Side-chain replacements in a minibinder against a Parcubacteria DM13 domain

A phenylalanine projecting from a loop is the most distinctive residue of the site studied here, on a DM13 domain-containing protein from the Parcubacteria group. Around it lie strand residues and loops bearing proline, isoleucine and histidine. A script made replacements in a helical, 90-residue minibinder, each round starting from the best design so far, termed the current lead. All structures and changes in binding were computed, and none was measured.

Target sequence: MAHISLSPKFIKEVFLLFRKKSLKELIFGKTVSLAPPEQELMRWIENHPDDFVRAGGRKGNFLRIDPIHKGTGMVYLLPNRLGDTTRESILIFDPHTKITQGPDLWVYLIKHVGSGEFLNLGLLKGTKGGQAYVIPKPLIDLTRYQSTAIWCKQFAVLFSYAVLE

Starting binder: MGLTAAEVLKGLKVIGVRLWQIGDRELTERNAEMLREFKRYVDAGDLEKIEESKERAAELMREALRKYPEVAEDMRNIPAYSEVYRKLFS

The two are predicted to dock like this:
Amino acid sequence: MAHISLSPKFIKEVFLLFRKKSLKELIFGKTVSLAPPEQELMRWIENHPDDFVRAGGRKGNFLRIDPIHKGTGMVYLLPNRLGDTTRESILIFDPHTKITQGPDLWVYLIKHVGSGEFLNLGLLKGTKGGQAYVIPKPLIDLTRYQSTAIWCKQFAVLFSYAVLE
Amino acid sequence: MGLTAAEVLKGLKVIGVRLWQIGDRELTERNAEMLREFKRYVDAGDLEKIEESKERAAELMREALRKYPEVAEDMRNIPAYSEVYRKLFS
Repeated sequence: MAHISLSPKFIKEVFLLFRKKSLKELIFGKTVSLAPPEQELMRWIENHPDDFVRAGGRKGNFLRIDPIHKGTGMVYLLPNRLGDTTRESILIFDPHTKITQGPDLWVYLIKHVGSGEFLNLGLLKGTKGGQAYVIPKPLIDLTRYQSTAIWCKQFAVLFSYAVLE
Repeated sequence: MGLTAAEVLKGLKVIGVRLWQIGDRELTERNAEMLREFKRYVDAGDLEKIEESKERAAELMREALRKYPEVAEDMRNIPAYSEVYRKLFS
């Protein structure tokens, strides 16, 4: 069994991040939007659903887990072809995305809810709006991950997830 | 008290997020520190420290829930947390 070591440096970094984020998130919230190339990809997905599926694309809606941990909006995973070095796999949230506000929220790909197997895609960019996450790439078979999840690392709480089908 | 270690962790986690959302920085920090301490004991399998710290954790959770009735209501009414609430105030 893998041993997780909580170094003093890691603990201090997480604590400092929590302190910085809590004030801004309490006052203003985080709204983001897709960059122009990401908007173009979103339009392509919307206008070419058969091509999206043929490319191995999967999608799902963020779910409400309970009244205080919820998400809404559609999320799309467009995988890169295995061995293709000319582009990256991308996870993209539609512009209507809304996630319950919380501290230290990360975006994961997970095998399934309850599994310890995951790929960390980084900090959630915003709790409202479209956003995209580039995924390291051509040697990873993304079909192993059933879902994407919004995970609060500091408190180990699942905020929402979407089953990608 | 009748809380299991898993129930203490569950309570500290949900209350911590709610305190953060409300904006009570002092209680959020105290809750996060208690969660880190308790989790260390659980991960180490330190049964003596787990039992010694349960009442401190429970009292902090009670303090938070008494201060913020909206959090207490969430716990009472959400099935995942209602047993923890019941044991804290039984």

1. The Arg25Lys+Tyr81Arg variant was predicted to lose affinity and was set aside. Binder Tyr81, in a loop, had packed against target His69, whereas Arg25, in helix 2, had made no lasting contact. The variant could not be placed reliably on the target. Losing the aromatic ring was the likelier cause, although the two replacements were not separated.

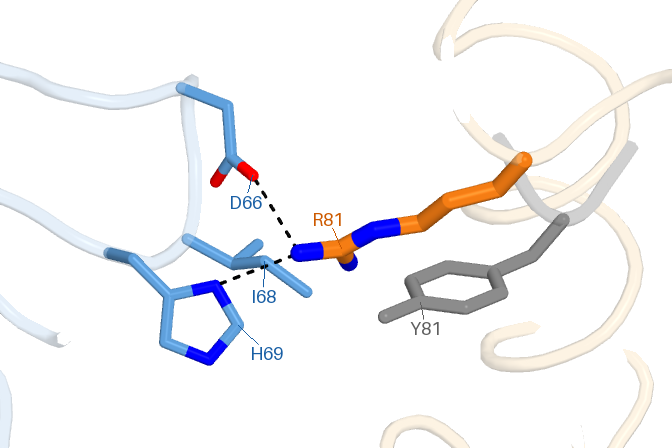
Tyr81Arg beside target Asp66, Ile68 and His69, with the old side chain gray, the new one orange and target residues blue. Here and below, any dashes link polar atoms that lie close in one sampled model; some don't hold up in repeat predictions, and the text doesn't count them.

2. Ile78Ser was expected to lower affinity and was not kept. The binder's loop isoleucine had rested on target Asp66, Pro67 and Ile68, and with serine no dependable pose emerged. A small hydroxyl side chain probably could not cover this largely nonpolar patch.

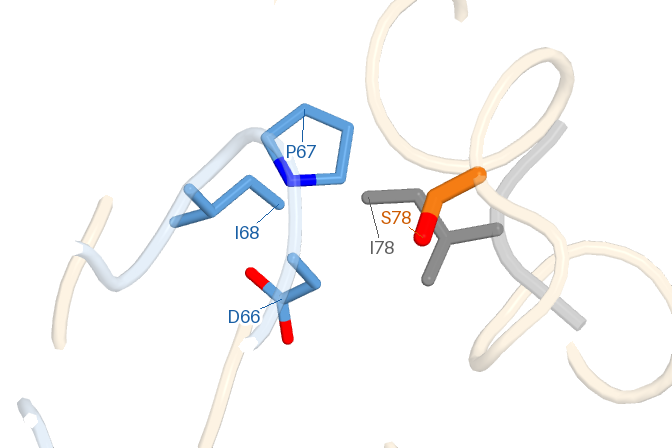
Ile78Ser with target Asp66, Pro67 and Ile68.

3. The Asn31Leu variant was predicted to bind more tightly and became the current lead. Both side chains, on helix 2, only grazed target Phe155. Elsewhere, binder Tyr81 gained packing on target Ile68 and a hydrogen bond to His69, while binder Val17 lost touch with target Val157. The local contacts did not explain the gain, though leucine may have stabilized the helix or offered more hydrophobic surroundings to Phe155.

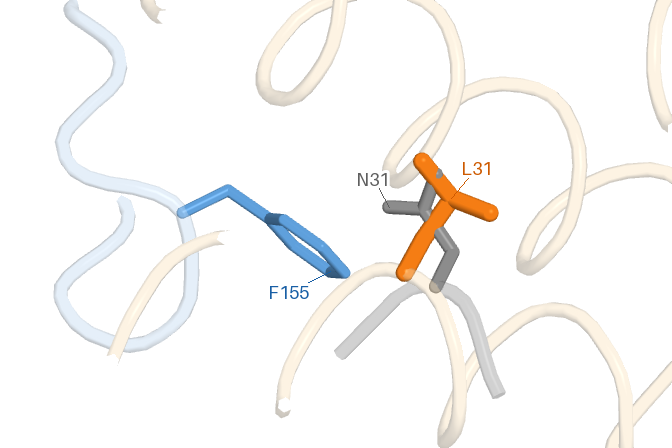
Asn31Leu near target Phe155.

4. With Trp20Ile, the modelled grip became far looser, and the replacement was discarded. The tryptophan, on binder helix 1, had lain across target Gln101, Gly102 and Pro103, and the variant had no reliable pose. Glycine leaves the backbone exposed and proline stacks well on aromatic rings, so this loop plausibly suited a flat indole better than a short, branched chain.

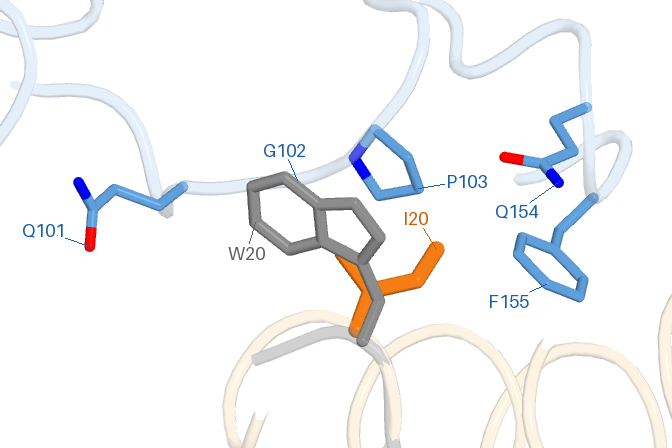
Trp20Ile, laid onto the earlier pose, with target Gln101, Gly102 and Pro103.

5. Ala32Ser+Leu35Phe was predicted to strengthen binding, and both replacements were carried forward. On helix 2, serine preserved the alanine's packing against target Gln154 and Phe155 and added a hydrogen bond to Gln154. Phenylalanine extended the leucine's contact with Phe155 to target Ala156, and binder Val17 now also reached target Pro103. The new hydrogen bond and the larger nonpolar surface could each have helped, but their shares were unresolved.

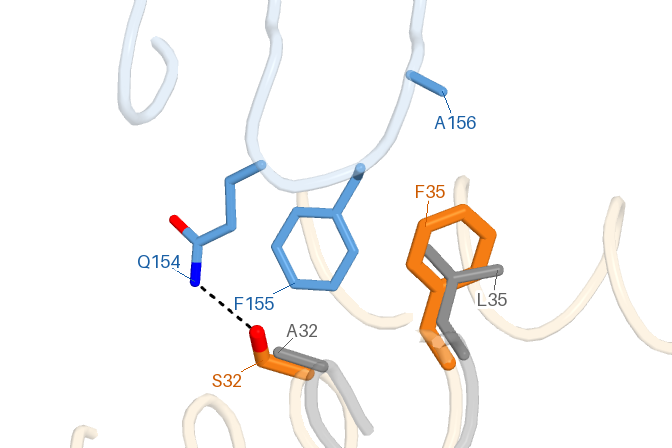
Ala32Ser+Leu35Phe with target Gln154, Phe155 and Ala156.

6. The Lys13Phe+Leu31Ile variant lost much of its predicted affinity and was dropped. Binder Lys13, in helix 1, had packed on target Ala156 and Val157 and donated a hydrogen bond to the Ala156 backbone, while Leu31 had only brushed Phe155. No trustworthy pose remained. A rigid ring may have crowded the target strand, or the β-branched isoleucine may have disturbed helix 2.

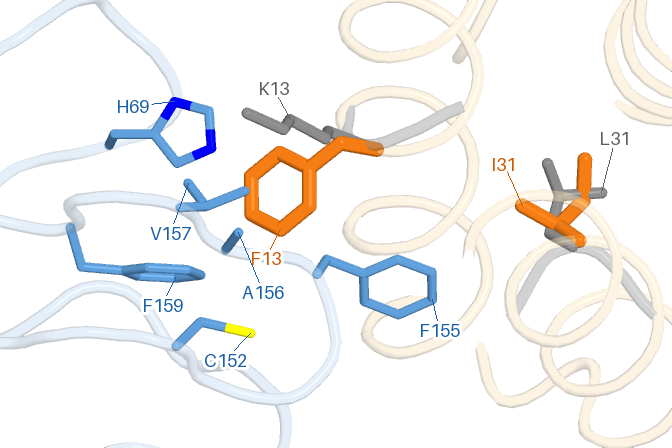
Lys13Phe+Leu31Ile, laid onto the earlier pose, with target Phe155, Ala156 and Val157.

7. Leu31Gln+Phe35Lys was expected to lower affinity sharply and was not retained. Glutamine grazed target Phe155 as leucine had, while lysine kept the contact with Phe155 but gave up Ala156. Binder Lys13 lost its hydrogen bond to the target backbone, Tyr81 exchanged its Ile68 packing and His69 hydrogen bond for packing on His69, and Ile78 gained contact with target Asp66. Two polar side chains presumably made a poor cover for the Phe155 ring, though neither could be blamed individually.

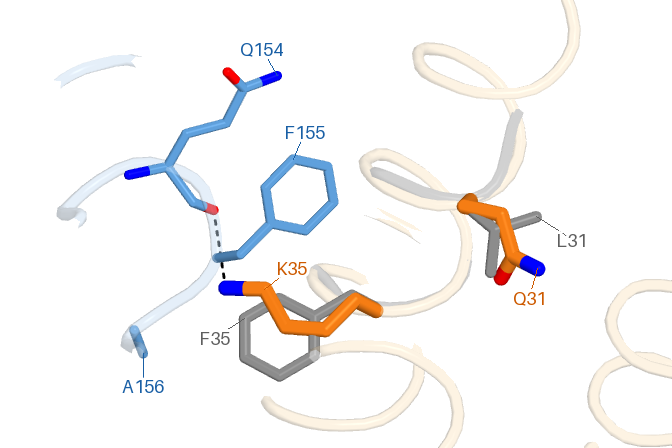
Leu31Gln+Phe35Lys with target Gln154, Phe155 and Ala156, the old binder laid onto the new pose.

8. The Val14Ile variant was predicted to bind less tightly, so the current lead stood. On helix 1, valine had only skimmed target Ile68 and His69, whereas isoleucine packed against Ile68. Binder Tyr81, however, lost both its own Ile68 contact and its hydrogen bond to His69. The extra methyl group seemed to buy a contact at a neighbor's expense.

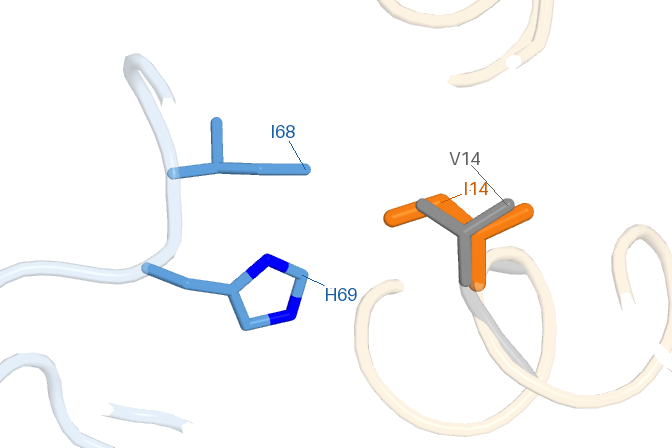
Val14Ile with target Ile68 and His69.

9. Once Leu31Lys was made, the computed grip was far weaker, and the variant was rejected. Leucine had scarcely met target Phe155, yet lysine left the binder without a convincing pose. So marginal a contact could not account for this, but a charge may have been unwelcome at the rim of a hydrophobic patch.

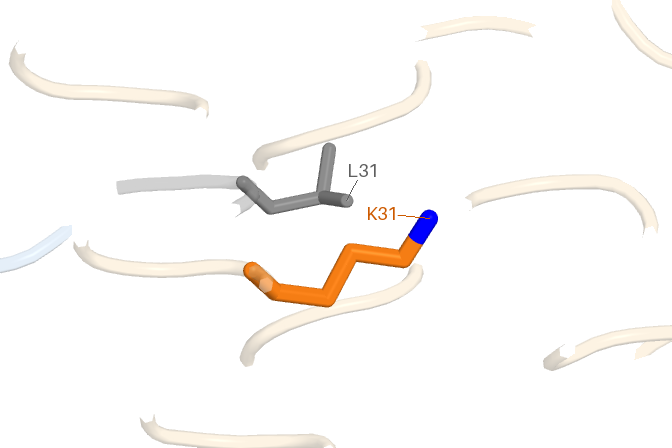
Leu31Lys, with no target residue close enough to be drawn.

10. Trp20Lys was predicted to weaken binding greatly and was abandoned. The indole's packing on target Gln101, Gly102 and Pro103 gave way to a complex that could not be modelled with confidence. Since neither branched isoleucine nor flexible lysine had sufficed, the broad aromatic face was probably what mattered.

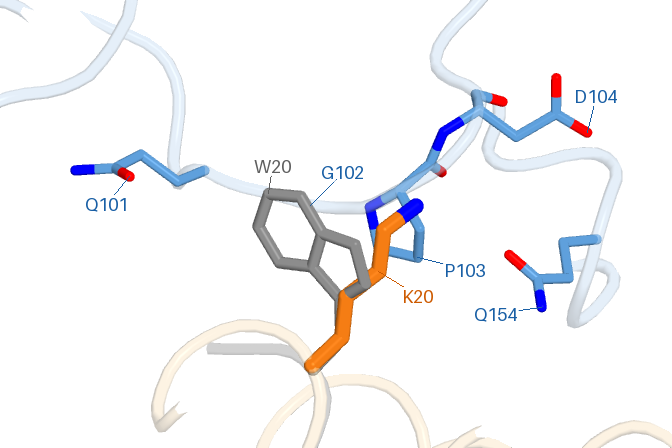
Trp20Lys, laid onto the earlier pose, with target residues Gln101 to Asp104.

11. The Leu31Phe variant roughly kept its predicted affinity, and leucine stayed. The new ring packed on target Phe155, which leucine had only brushed, without evident benefit. Taken with the asparagine and lysine results, this suggested that nonpolar character counted for more here than direct contact.

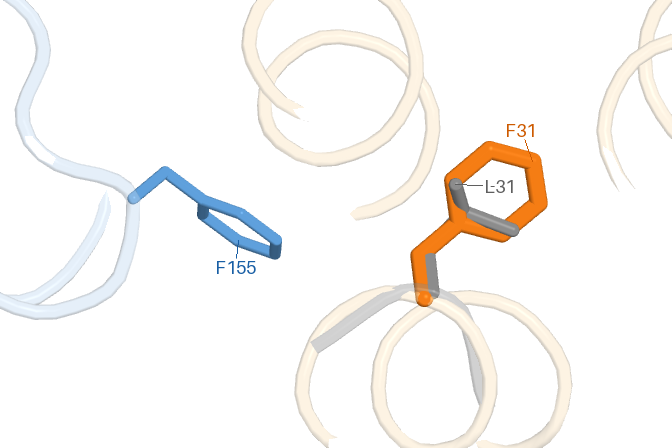
Leu31Phe with target Phe155, the old binder laid onto the new pose.

12. Lys13Gly was expected to raise affinity substantially and gave the new current lead. The lysine's hydrogen bond and packing at target Ala156 and Val157 disappeared, leaving glycine in faint contact with Phe155 and Val157. The binder shifted, bringing its Val17 onto target Val157, Asp74 onto Ile68 and Ile78 onto Asp66. Binder Tyr81 gave up its Ile68 packing and its hydrogen bonds to target Asp66 and His69. Removing the side chain may have let helix 1 seat better, a reading compatible with the loss in round 6, where the variant carried a bulky phenylalanine here.

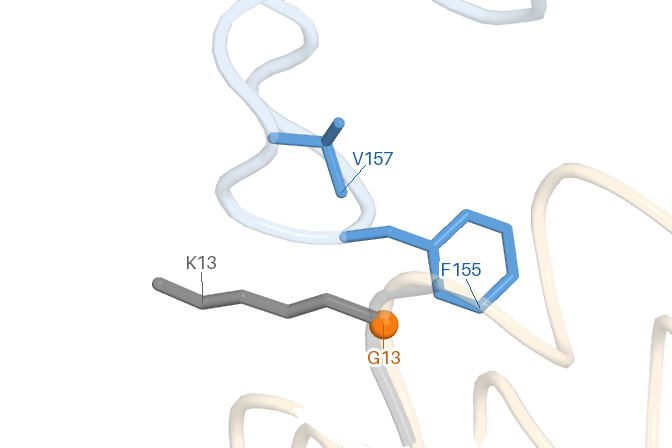
Lys13Gly with target Phe155 and Val157, the old binder laid onto the new pose.

13. The Gln21Ser+Arg25Lys variant was predicted to bind less tightly and was passed over. Binder Gln21, on helix 1, had formed a hydrogen bond to the backbone of target Gln101. Serine made no persistent contact, and the pose moved. Neither residue at position 25 engaged the target steadily, so serine's shorter reach was the more plausible cause, though it was not tested alone.

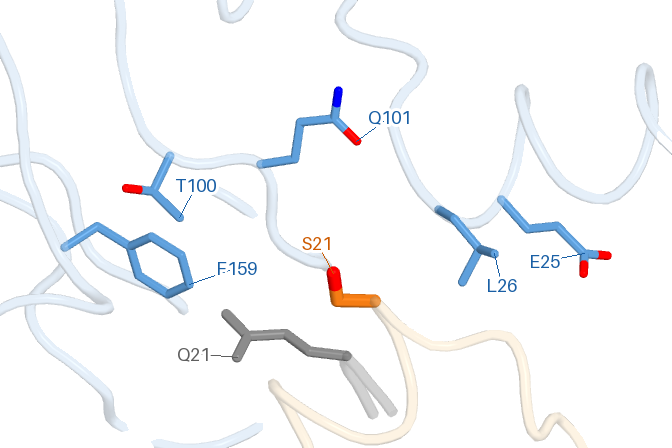
Gln21Ser with target Thr100, Gln101 and Phe159.

14. With Glu29Gln, the modelled grip was about as tight as before, and the current lead was unchanged. Neither side chain at this helix 2 position held a contact with the target, so its charge apparently mattered little.

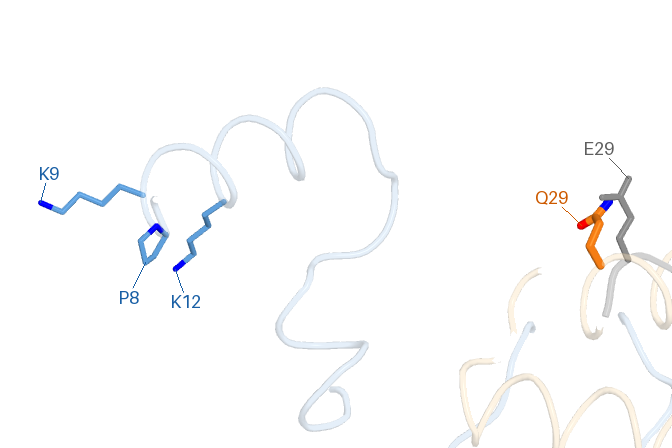
Glu29Gln with target Pro8, Lys9 and Lys12.

15. Ser32Val was predicted to weaken binding and was not adopted. Valine packed on target Gln154 and Phe155 but could not reproduce the serine's hydrogen bond to Gln154. Binder Arg36 bonded to Gln154 instead, and binder Thr28 lost its contact with Phe155. The position seemed better served by a small hydroxyl than by branched bulk.

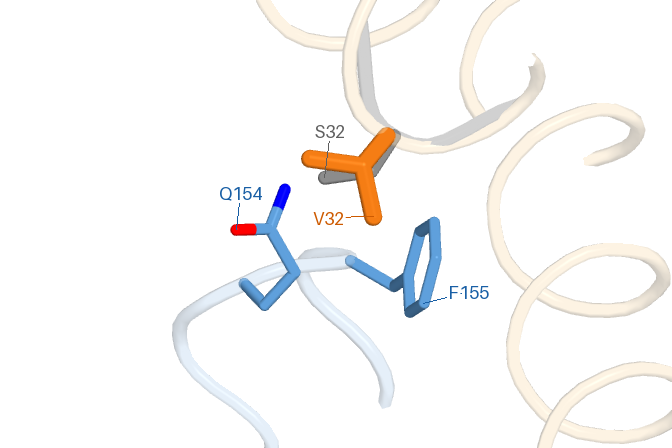
Ser32Val with target Gln154 and Phe155, the old binder laid onto the new pose.

The best design was that of round 12, carrying Lys13Gly+Asn31Leu+Ala32Ser+Leu35Phe. It was predicted to bind far more tightly than the starting design, and its interface was modelled with confidence.

Final binder: MGLTAAEVLKGLGVIGVRLWQIGDRELTERLSEMFREFKRYVDAGDLEKIEESKERAAELMREALRKYPEVAEDMRNIPAYSEVYRKLFS

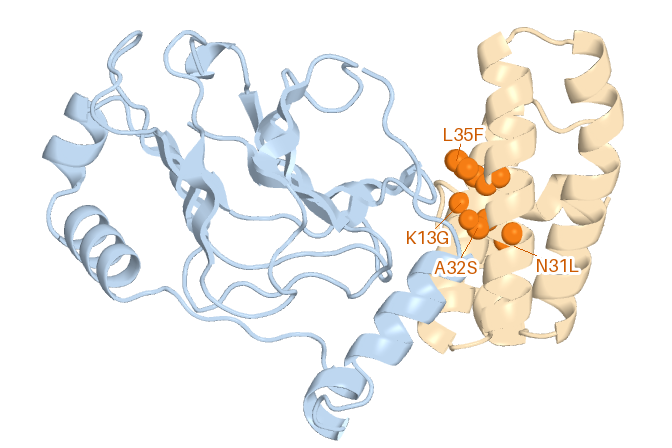
The final complex, with the target pale blue, the binder pale orange and side chains that differ from the start as orange spheres.

Overall, the predictions favored a mostly nonpolar enclosure for target Phe155, formed by binder Val17, Thr28, Ser32 and Phe35, with leucine or phenylalanine at position 31 on its rim. Val17 also met target Pro103, Val157 and Phe159. They favored tryptophan at binder position 20 over the target's Gln101–Pro103 loop, a glutamine at 21 long enough to reach that loop's backbone, and a small hydroxyl at 32 for target Gln154. At the target's Asp66–His69 loop, the preferred design used hydrophobic Ile78 and aromatic Tyr81, supported by Arg18 and Asp74. Glycine was favored at binder position 13, even at the cost of a hydrogen bond. The predictions argued against added bulk at positions 13, 14 and 32, against polar or charged side chains at 31 and probably 35, and against trimming Trp20 or Ile78.